Substitutions in a minibinder designed against phosphoribosylpyrophosphate synthetase

The target, phosphoribosylpyrophosphate synthetase from Sphingobacteriia (possibly a single domain): MSTNPHNYKNLLEAVDGLRNRGFTFDFQYQDSCLHCDKISEKFAADDLMITEYYRFEGMSDPEDSSVIYALESKDGHKGIIIDAYGAYSDEHISAFLSNVKVKD

The starting minibinder, 91 residues long: NDIPLNKKEMEEFIERVVTIGIRTLRELYKNPKDRVEFRKKVKRMLELLREFRDLSPFKIIEEVSERLLEKEPEKREIFRSRLIFYLKTLQ

Computed backbone of the complex, before any changes:
């Protein structure tokens, strides 16, 4: 299965499309876990699956790239996390996400 | 005064607001300790743009700026004025 099955043209389209497909939670990396604003729950990498991700390049500056990840927890919570790829990429979040299973 | 944009021009306007907005937020939250807040603001900005995309360009900038940075008026003015500057280049 492709990691970009919906061919979103930009970050706003990806957010819009993912929200409309039920990815309504916001995940945030903090303290070696993902946290979700709307529920008092922490998720370790084993609790999550990356079902989709989309990478968008900046117009004329490679430091303007961004990545959006669509995630599902084992409890069935569907949400997103956005990383400003490039100079603002957090190596800790990248390392955490590298341990999360990617859906085939 | 707002500028009337057709549907295609409005899509391009929104894409530029996202680009300029992310760059501005990156500068305003540039310290490594602010990375979580930066990402929250980017998500919030995108949700606000999704909500207010049927408004005129000036109104979009005003509504997004006000709600995104409600409690940080110095940052709000920087964010707002960069987007307004862009809007004026379309006239």
């Amino acid at each position: 299965m492709s990691t970009n099955p919906h061919n979103y043209k930009n970050l706003l389209e990806a957010v819009d499309g993912l929200r409309n497909r039920g990815f309504t939670f916001d995940f945030q990396y903090q303290d070696s876990c993902l946290h979700c604003d709307k529920i008092s729950e922490k998720f370790a990498a084993d609790d999550l699956m990356i079902t989709e991700y989309y990478r968008f390049e900046g117009m004329s500056d490679p430091e303007d790239s961004s990545v959006i990840y669509a995630l599902e927890s084992k409890d069935g919570h569907k949400g997103i996390i956005i990383d400003a790829y490039g100079a603002y990429s957090d190596e800790h979040i990248s390392a955490f996400l590298s341990n999360v299973k990617v859906k085939d | 005064n707002d500028i009337p944009l057709n549907k295609k021009e409005m899509e391009e306007f929104i894409e530029r607001v996202v680009t300029i907005g992310i760059r501005t937020l990156r500068e305003l939250y540039k310290n490594p300790k602010d990375r979580v807040e930066f990402r929250k603001k980017v998500k919030r900005m995108l949700e606000l743009l999704r909500e207010f995309r049927d408004l005129s360009p000036f109104k979009i900038i005003e509504e997004v700026s006000e709600r995104l940075l409600e409690k940080e008026p110095e940052k709000r003015e920087i964010f707002r004025s960069r987007l307004i500057f862009y809007l004026k280049t379309l006239q």

The site on the target includes a helix bearing hydrophobic L11, L12 and V15 beside charged D16 and R19, strands at Q28 to Q30 and I80 to I82, and acidic residues such as D61, D64 and D90. The binder meets it mainly with its first two helices. Every structure and outcome here reflects a computed picture of the interface, and none is a laboratory measurement. Each round tests one substitution against the reference, the best design so far, which is initially the starting sequence.

Round 1 changes R to Q at position 39, in the binder's second helix, where arginine forms a salt bridge with target D83 and a hydrogen bond to the backbone of Y88. The substitution is favored by the calculation and enters the reference. Glutamine lies against target Q28 and bonds to the backbone of Y29, suggesting that a neutral amide suits this strand. Contacts also shift elsewhere, with binder T19 reaching target D64 and binder R26 losing its salt bridge there.

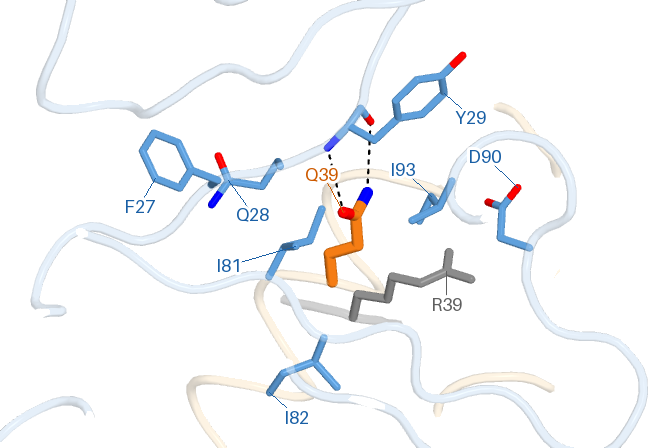
R to Q at position 39, with the old side chain in gray, the new one in orange and target residues including Q28 and Y29 in blue. Each close-up shows one of several predicted models, with close polar atoms joined by dashes; a bond that most other predictions lack is treated as absent in the text.

In round 2, the substitution is V to F at position 36, a second-helix residue resting on target Q28 and Q30. The modelled interface deteriorates sharply. No reliable placement of the binder emerges, so new contacts cannot be assigned. The ring may be too large for the space over the strand.

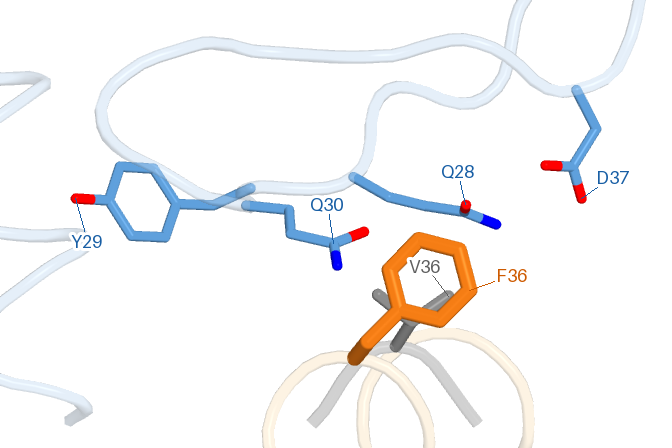
V to F at position 36, near target Q28, Q30 and D37.

Round 3 tests E to T at position 15 in the first helix, where glutamate touches target N10 and forms a hydrogen bond with it. This is computed to be unfavorable. Threonine still touches N10, and binder V18 gains contact with target L11, but the hydrogen bond disappears, probably because the shorter side chain cannot reach far enough.

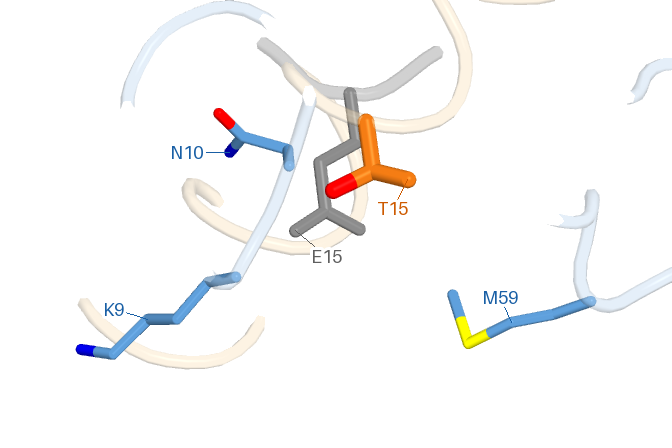
E to T at position 15, with target K9, N10 and M59.

Round 4 replaces the valine over target Q28 and Q30 again, with V to P at position 36. The calculation disfavors it. Proline keeps those neighbors, and binder Q39 adds contact with target I81, so the contacts do not explain the result. Proline lacks a backbone amide hydrogen and may disturb the helix.

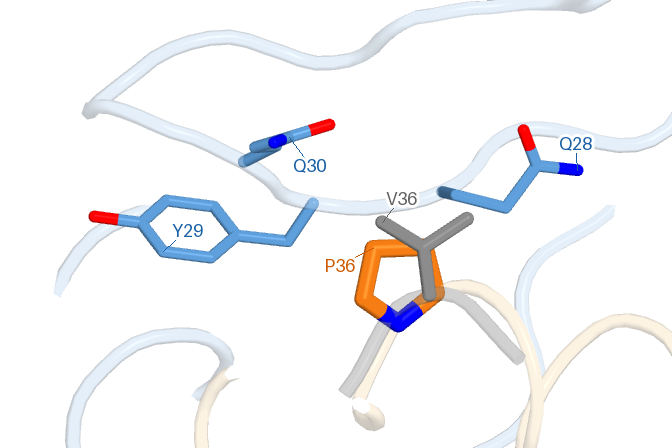
V to P at position 36, beside target Q28, Y29 and Q30.

The substitution in round 5 is Q to T at position 39, removing the amide that meets target Q28 and the Y29 backbone. It is strongly disfavored by the calculation, which leaves the arrangement of the complex uncertain. Threonine is probably too short to reproduce the backbone bond, and its branching near the main chain is less suited to a helix.

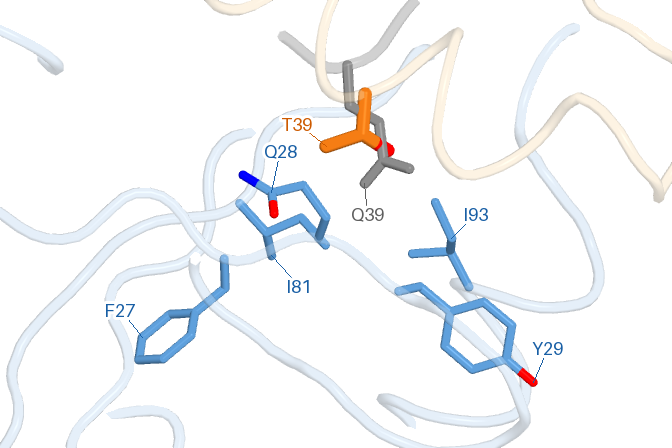
Q to T at position 39, with target Q28, Y29 and I93.

Round 6 makes E to D at position 47 in the second helix. The glutamate pairs with target R19 while lying near the similarly charged D26. The modelled interface improves greatly, and the reference now carries Q39 and D47. Aspartate has the same charged neighbors, but binder K43, L46 and R50 gain contact with target I82, V15 and R19, respectively. A side chain shorter by one methylene may let the helix settle closer while preserving the salt bridge.

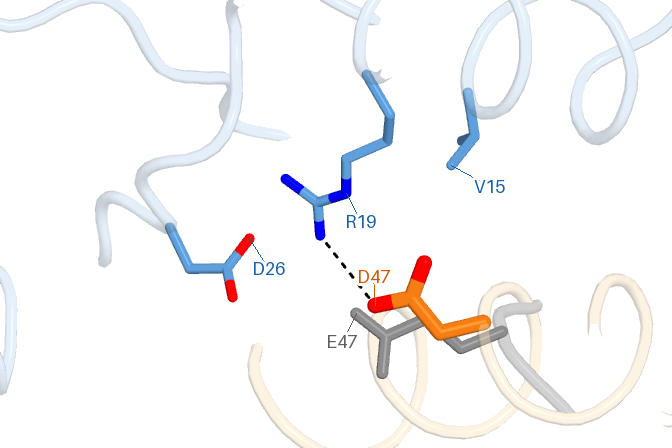
E to D at position 47, near target V15, R19 and D26.

Round 7 introduces Q to Y at position 39, where the reference glutamine contacts target Q28, I93 and the backbone of Y29. The change is computed to be highly unfavorable. Tyrosine lies against target I82, D83, D90 and I93, leaving Q28 and Y29. Its new packing apparently cannot make up for the lost hold on that strand.

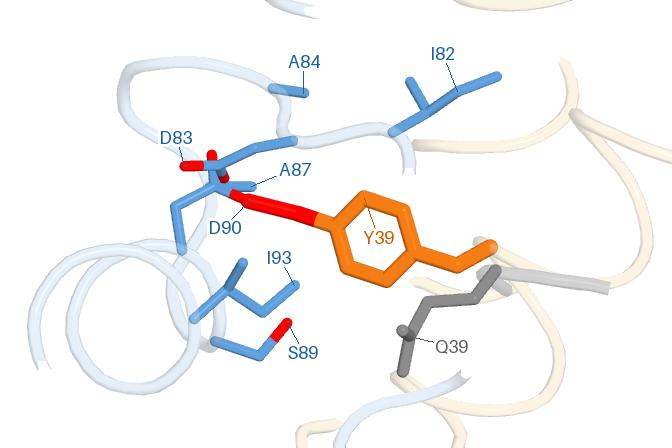
Q to Y at position 39, among target I82, D83, D90 and I93.

In round 8, R to L at position 35 replaces a second-helix arginine that touches target Y29 and forms a salt bridge with D90. A large deterioration of the modelled interface follows. Leucine contacts target Y29 and Y85 but cannot pair with D90. New contacts appear elsewhere, while binder K43 loses its packing against target I80 and I82, and binder L46 leaves target V15. The salt bridge may therefore help position the whole helix.

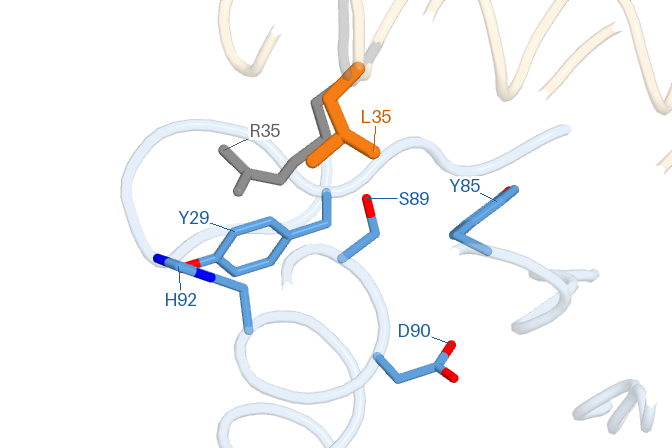
R to L at position 35, with target Y29, Y85 and D90.

Round 9 examines Q to M at position 39, again replacing the glutamine held against target Q28, Y29 and I93. Methionine is disfavored by the calculation. It only grazes target I82, D83, Y85 and I93, and the bond to the Y29 backbone is absent. Since methionine is close to glutamine in size, the result points to the amide itself as the useful feature.

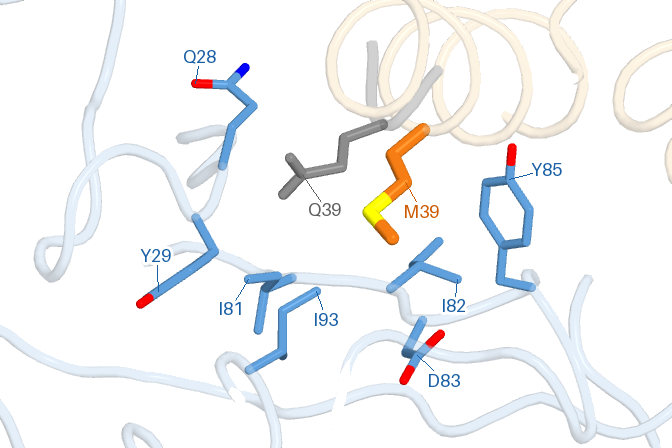
Q to M at position 39, near target Q28, Y29, I82 and I93.

Round 10 changes R to N at position 23, a first-helix arginine that forms salt bridges with target D61 and D64. The calculation strongly disfavors the substitution. Asparagine makes only marginal contact with D64, and presumably lacks both the reach and the positive charge that this acidic patch calls for.

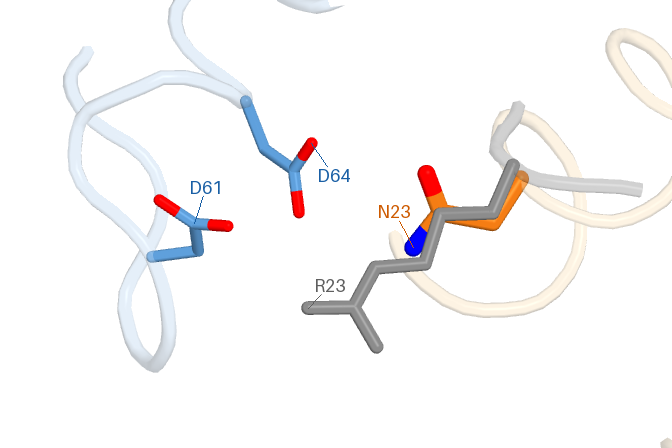
R to N at position 23, with target D61 and D64.

Round 11 tests L to F at position 46, where the second helix meets target L11, L12 and V15. The result is computed to be very unfavorable, and the model gives no dependable geometry for the complex. Both side chains are hydrophobic, so the likely difficulty is fitting a rigid, larger ring into the space leucine occupies.

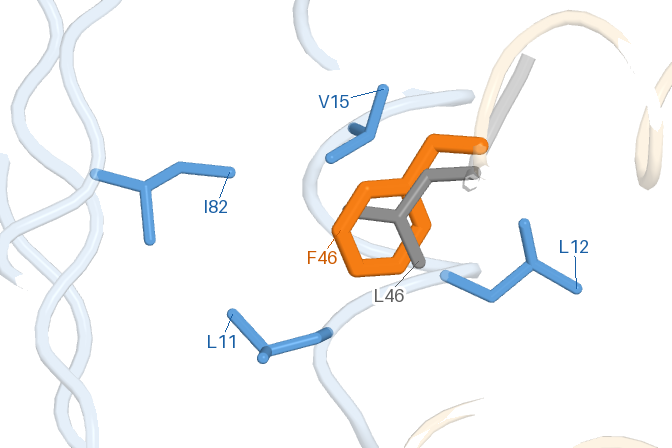
L to F at position 46, beside target L11, L12 and V15.

In round 12, the substitution is K to E at position 43 in the second helix. Lysine runs along target D26, I80 and I82 and donates a hydrogen bond to the F27 backbone. The modelled interface deteriorates. Glutamate bonds to target Q28 but gives up F27 and the isoleucines, and places its negative charge near D26. Lost packing and repulsion could both contribute, and the salt bridge from binder E11 to target K9 also disappears.

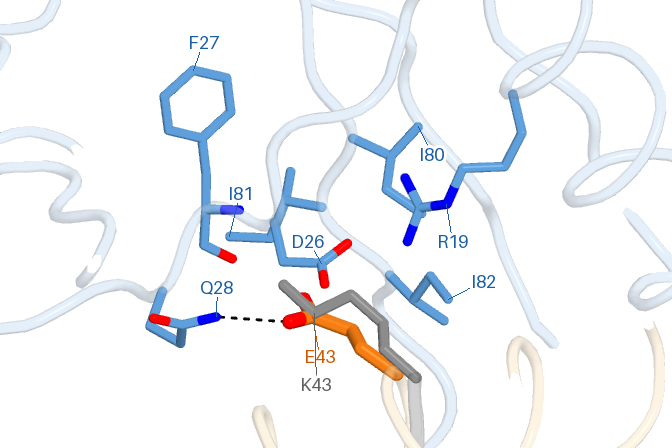
K to E at position 43, with target D26, F27, Q28, I80 and I82.

Round 13 makes F to Y at position 38, a second-helix ring resting on target A84. The calculation is essentially indifferent, and the reference keeps phenylalanine. Tyrosine has no persistent contact with the target, which suggests that touching A84 from this position contributes little.

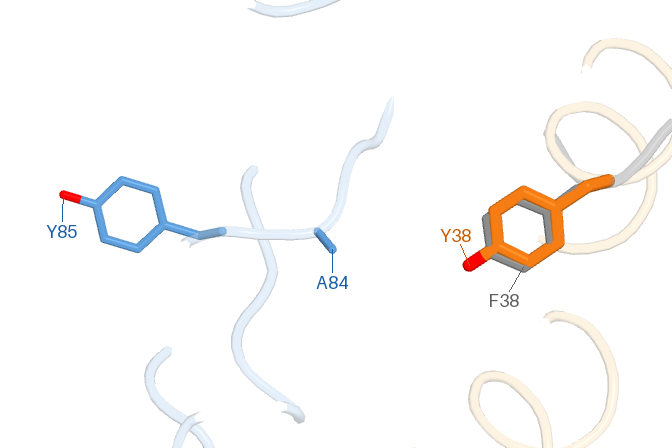
F to Y at position 38, near target A84 and Y85.

Round 14 introduces L to F at position 49, late in the second helix, where leucine touches target L12. This substitution is computed to be unfavorable. Phenylalanine also touches L12, so the contacts offer no clear explanation, although a flat ring may fit that surface less well.

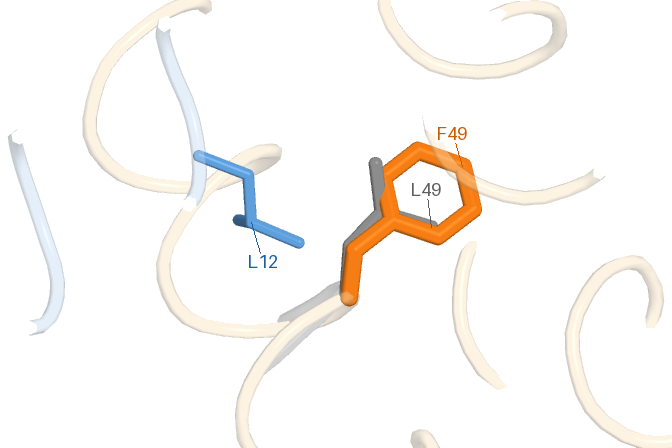
L to F at position 49, beside target L12.

In round 15, R to M at position 53 alters the loop after the second helix, where arginine pairs with target D16. The modelled interface deteriorates markedly. Methionine merely brushes target L12, and binder L46 and L49 lose contact with target V15 and L12, respectively, although the first helix gains contacts. The salt bridge plausibly holds this end of the second helix against the hydrophobic patch.

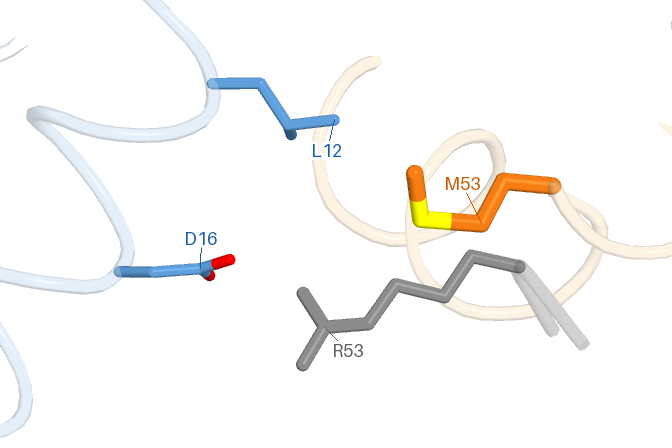
R to M at position 53, with target L12 and D16.

Round 16 changes R to I at position 50 in the second helix. The arginine touches target L12 and forms a salt bridge with D16, while also lying against positively charged R19. The calculation strongly favors the substitution, and I50 joins Q39 and D47 in the reference. Isoleucine sits on target L12, V15 and D16. Added hydrophobic contact and relief from repulsion by R19 probably outweigh the lost salt bridge, particularly as binder R53 still pairs with target D16.

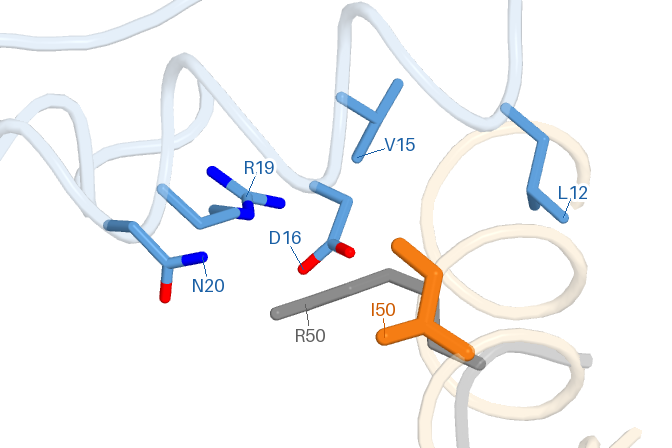
R to I at position 50, among target L12, V15, D16 and R19.

Round 17 tests K to Y at position 43, replacing the lysine that contacts target D26, I80, I82 and the F27 backbone. The modelled interface is about as favorable as before, and lysine stays. Tyrosine keeps these partners and adds hydrogen bonds to the backbones of target I80 and I82, while binder R26, F38 and L46 lose contacts. Gains and losses may cancel, and a positive charge appears not to be essential here.

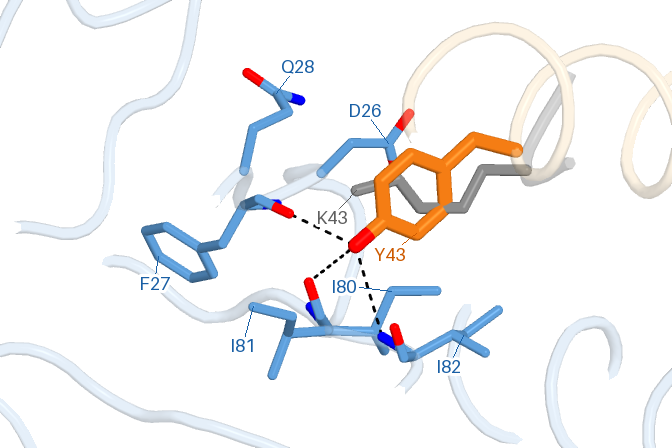
K to Y at position 43, with target D26, F27, I80 and I82.

The best design overall combines R to Q at position 39, E to D at position 47 and R to I at position 50. The calculation strongly favors it over the starting design and predicts its interface with confidence.

Its sequence is: NDIPLNKKEMEEFIERVVTIGIRTLRELYKNPKDRVEFQKKVKRMLDLLIEFRDLSPFKIIEEVSERLLEKEPEKREIFRSRLIFYLKTLQ

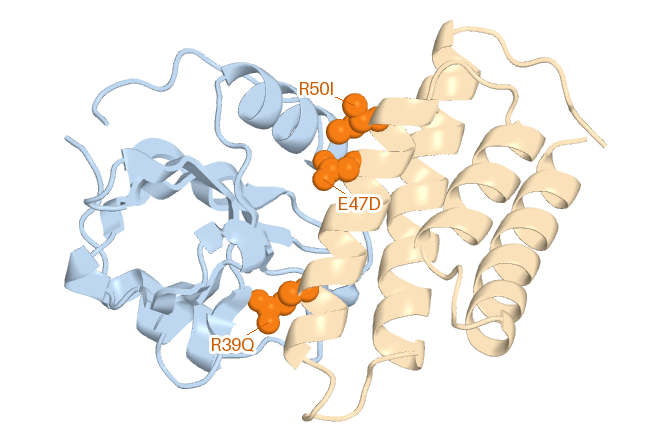
The whole final complex, with the target in pale blue, the binder in pale orange and the side chains that differ from the start as orange spheres.

Against this target, the predictions favor a binder that covers target L11, L12 and V15 with aliphatic side chains: leucine at positions 46 and 49 and isoleucine at 50. Around that patch and across the site they favor complementary charges, with a short aspartate at 47 facing target R19, and arginines at 23, 35 and 53 facing target D61 and D64, D90, and D16, respectively. Along the target's strands, the preferred binder residues are a compact valine at 36, a glutamine at 39 that bonds to the backbone, and a long hydrogen bond donor at 43, either lysine or tyrosine. Binder position 38 accepts phenylalanine or tyrosine. The predictions argue against phenylalanine at 36, 46 or 49, proline at 36, glutamate at 43 and arginine at 50, as well as shortening the glutamate at 15 to threonine, giving up the amide at 39, or removing the positive charge at 23, 35 or 53.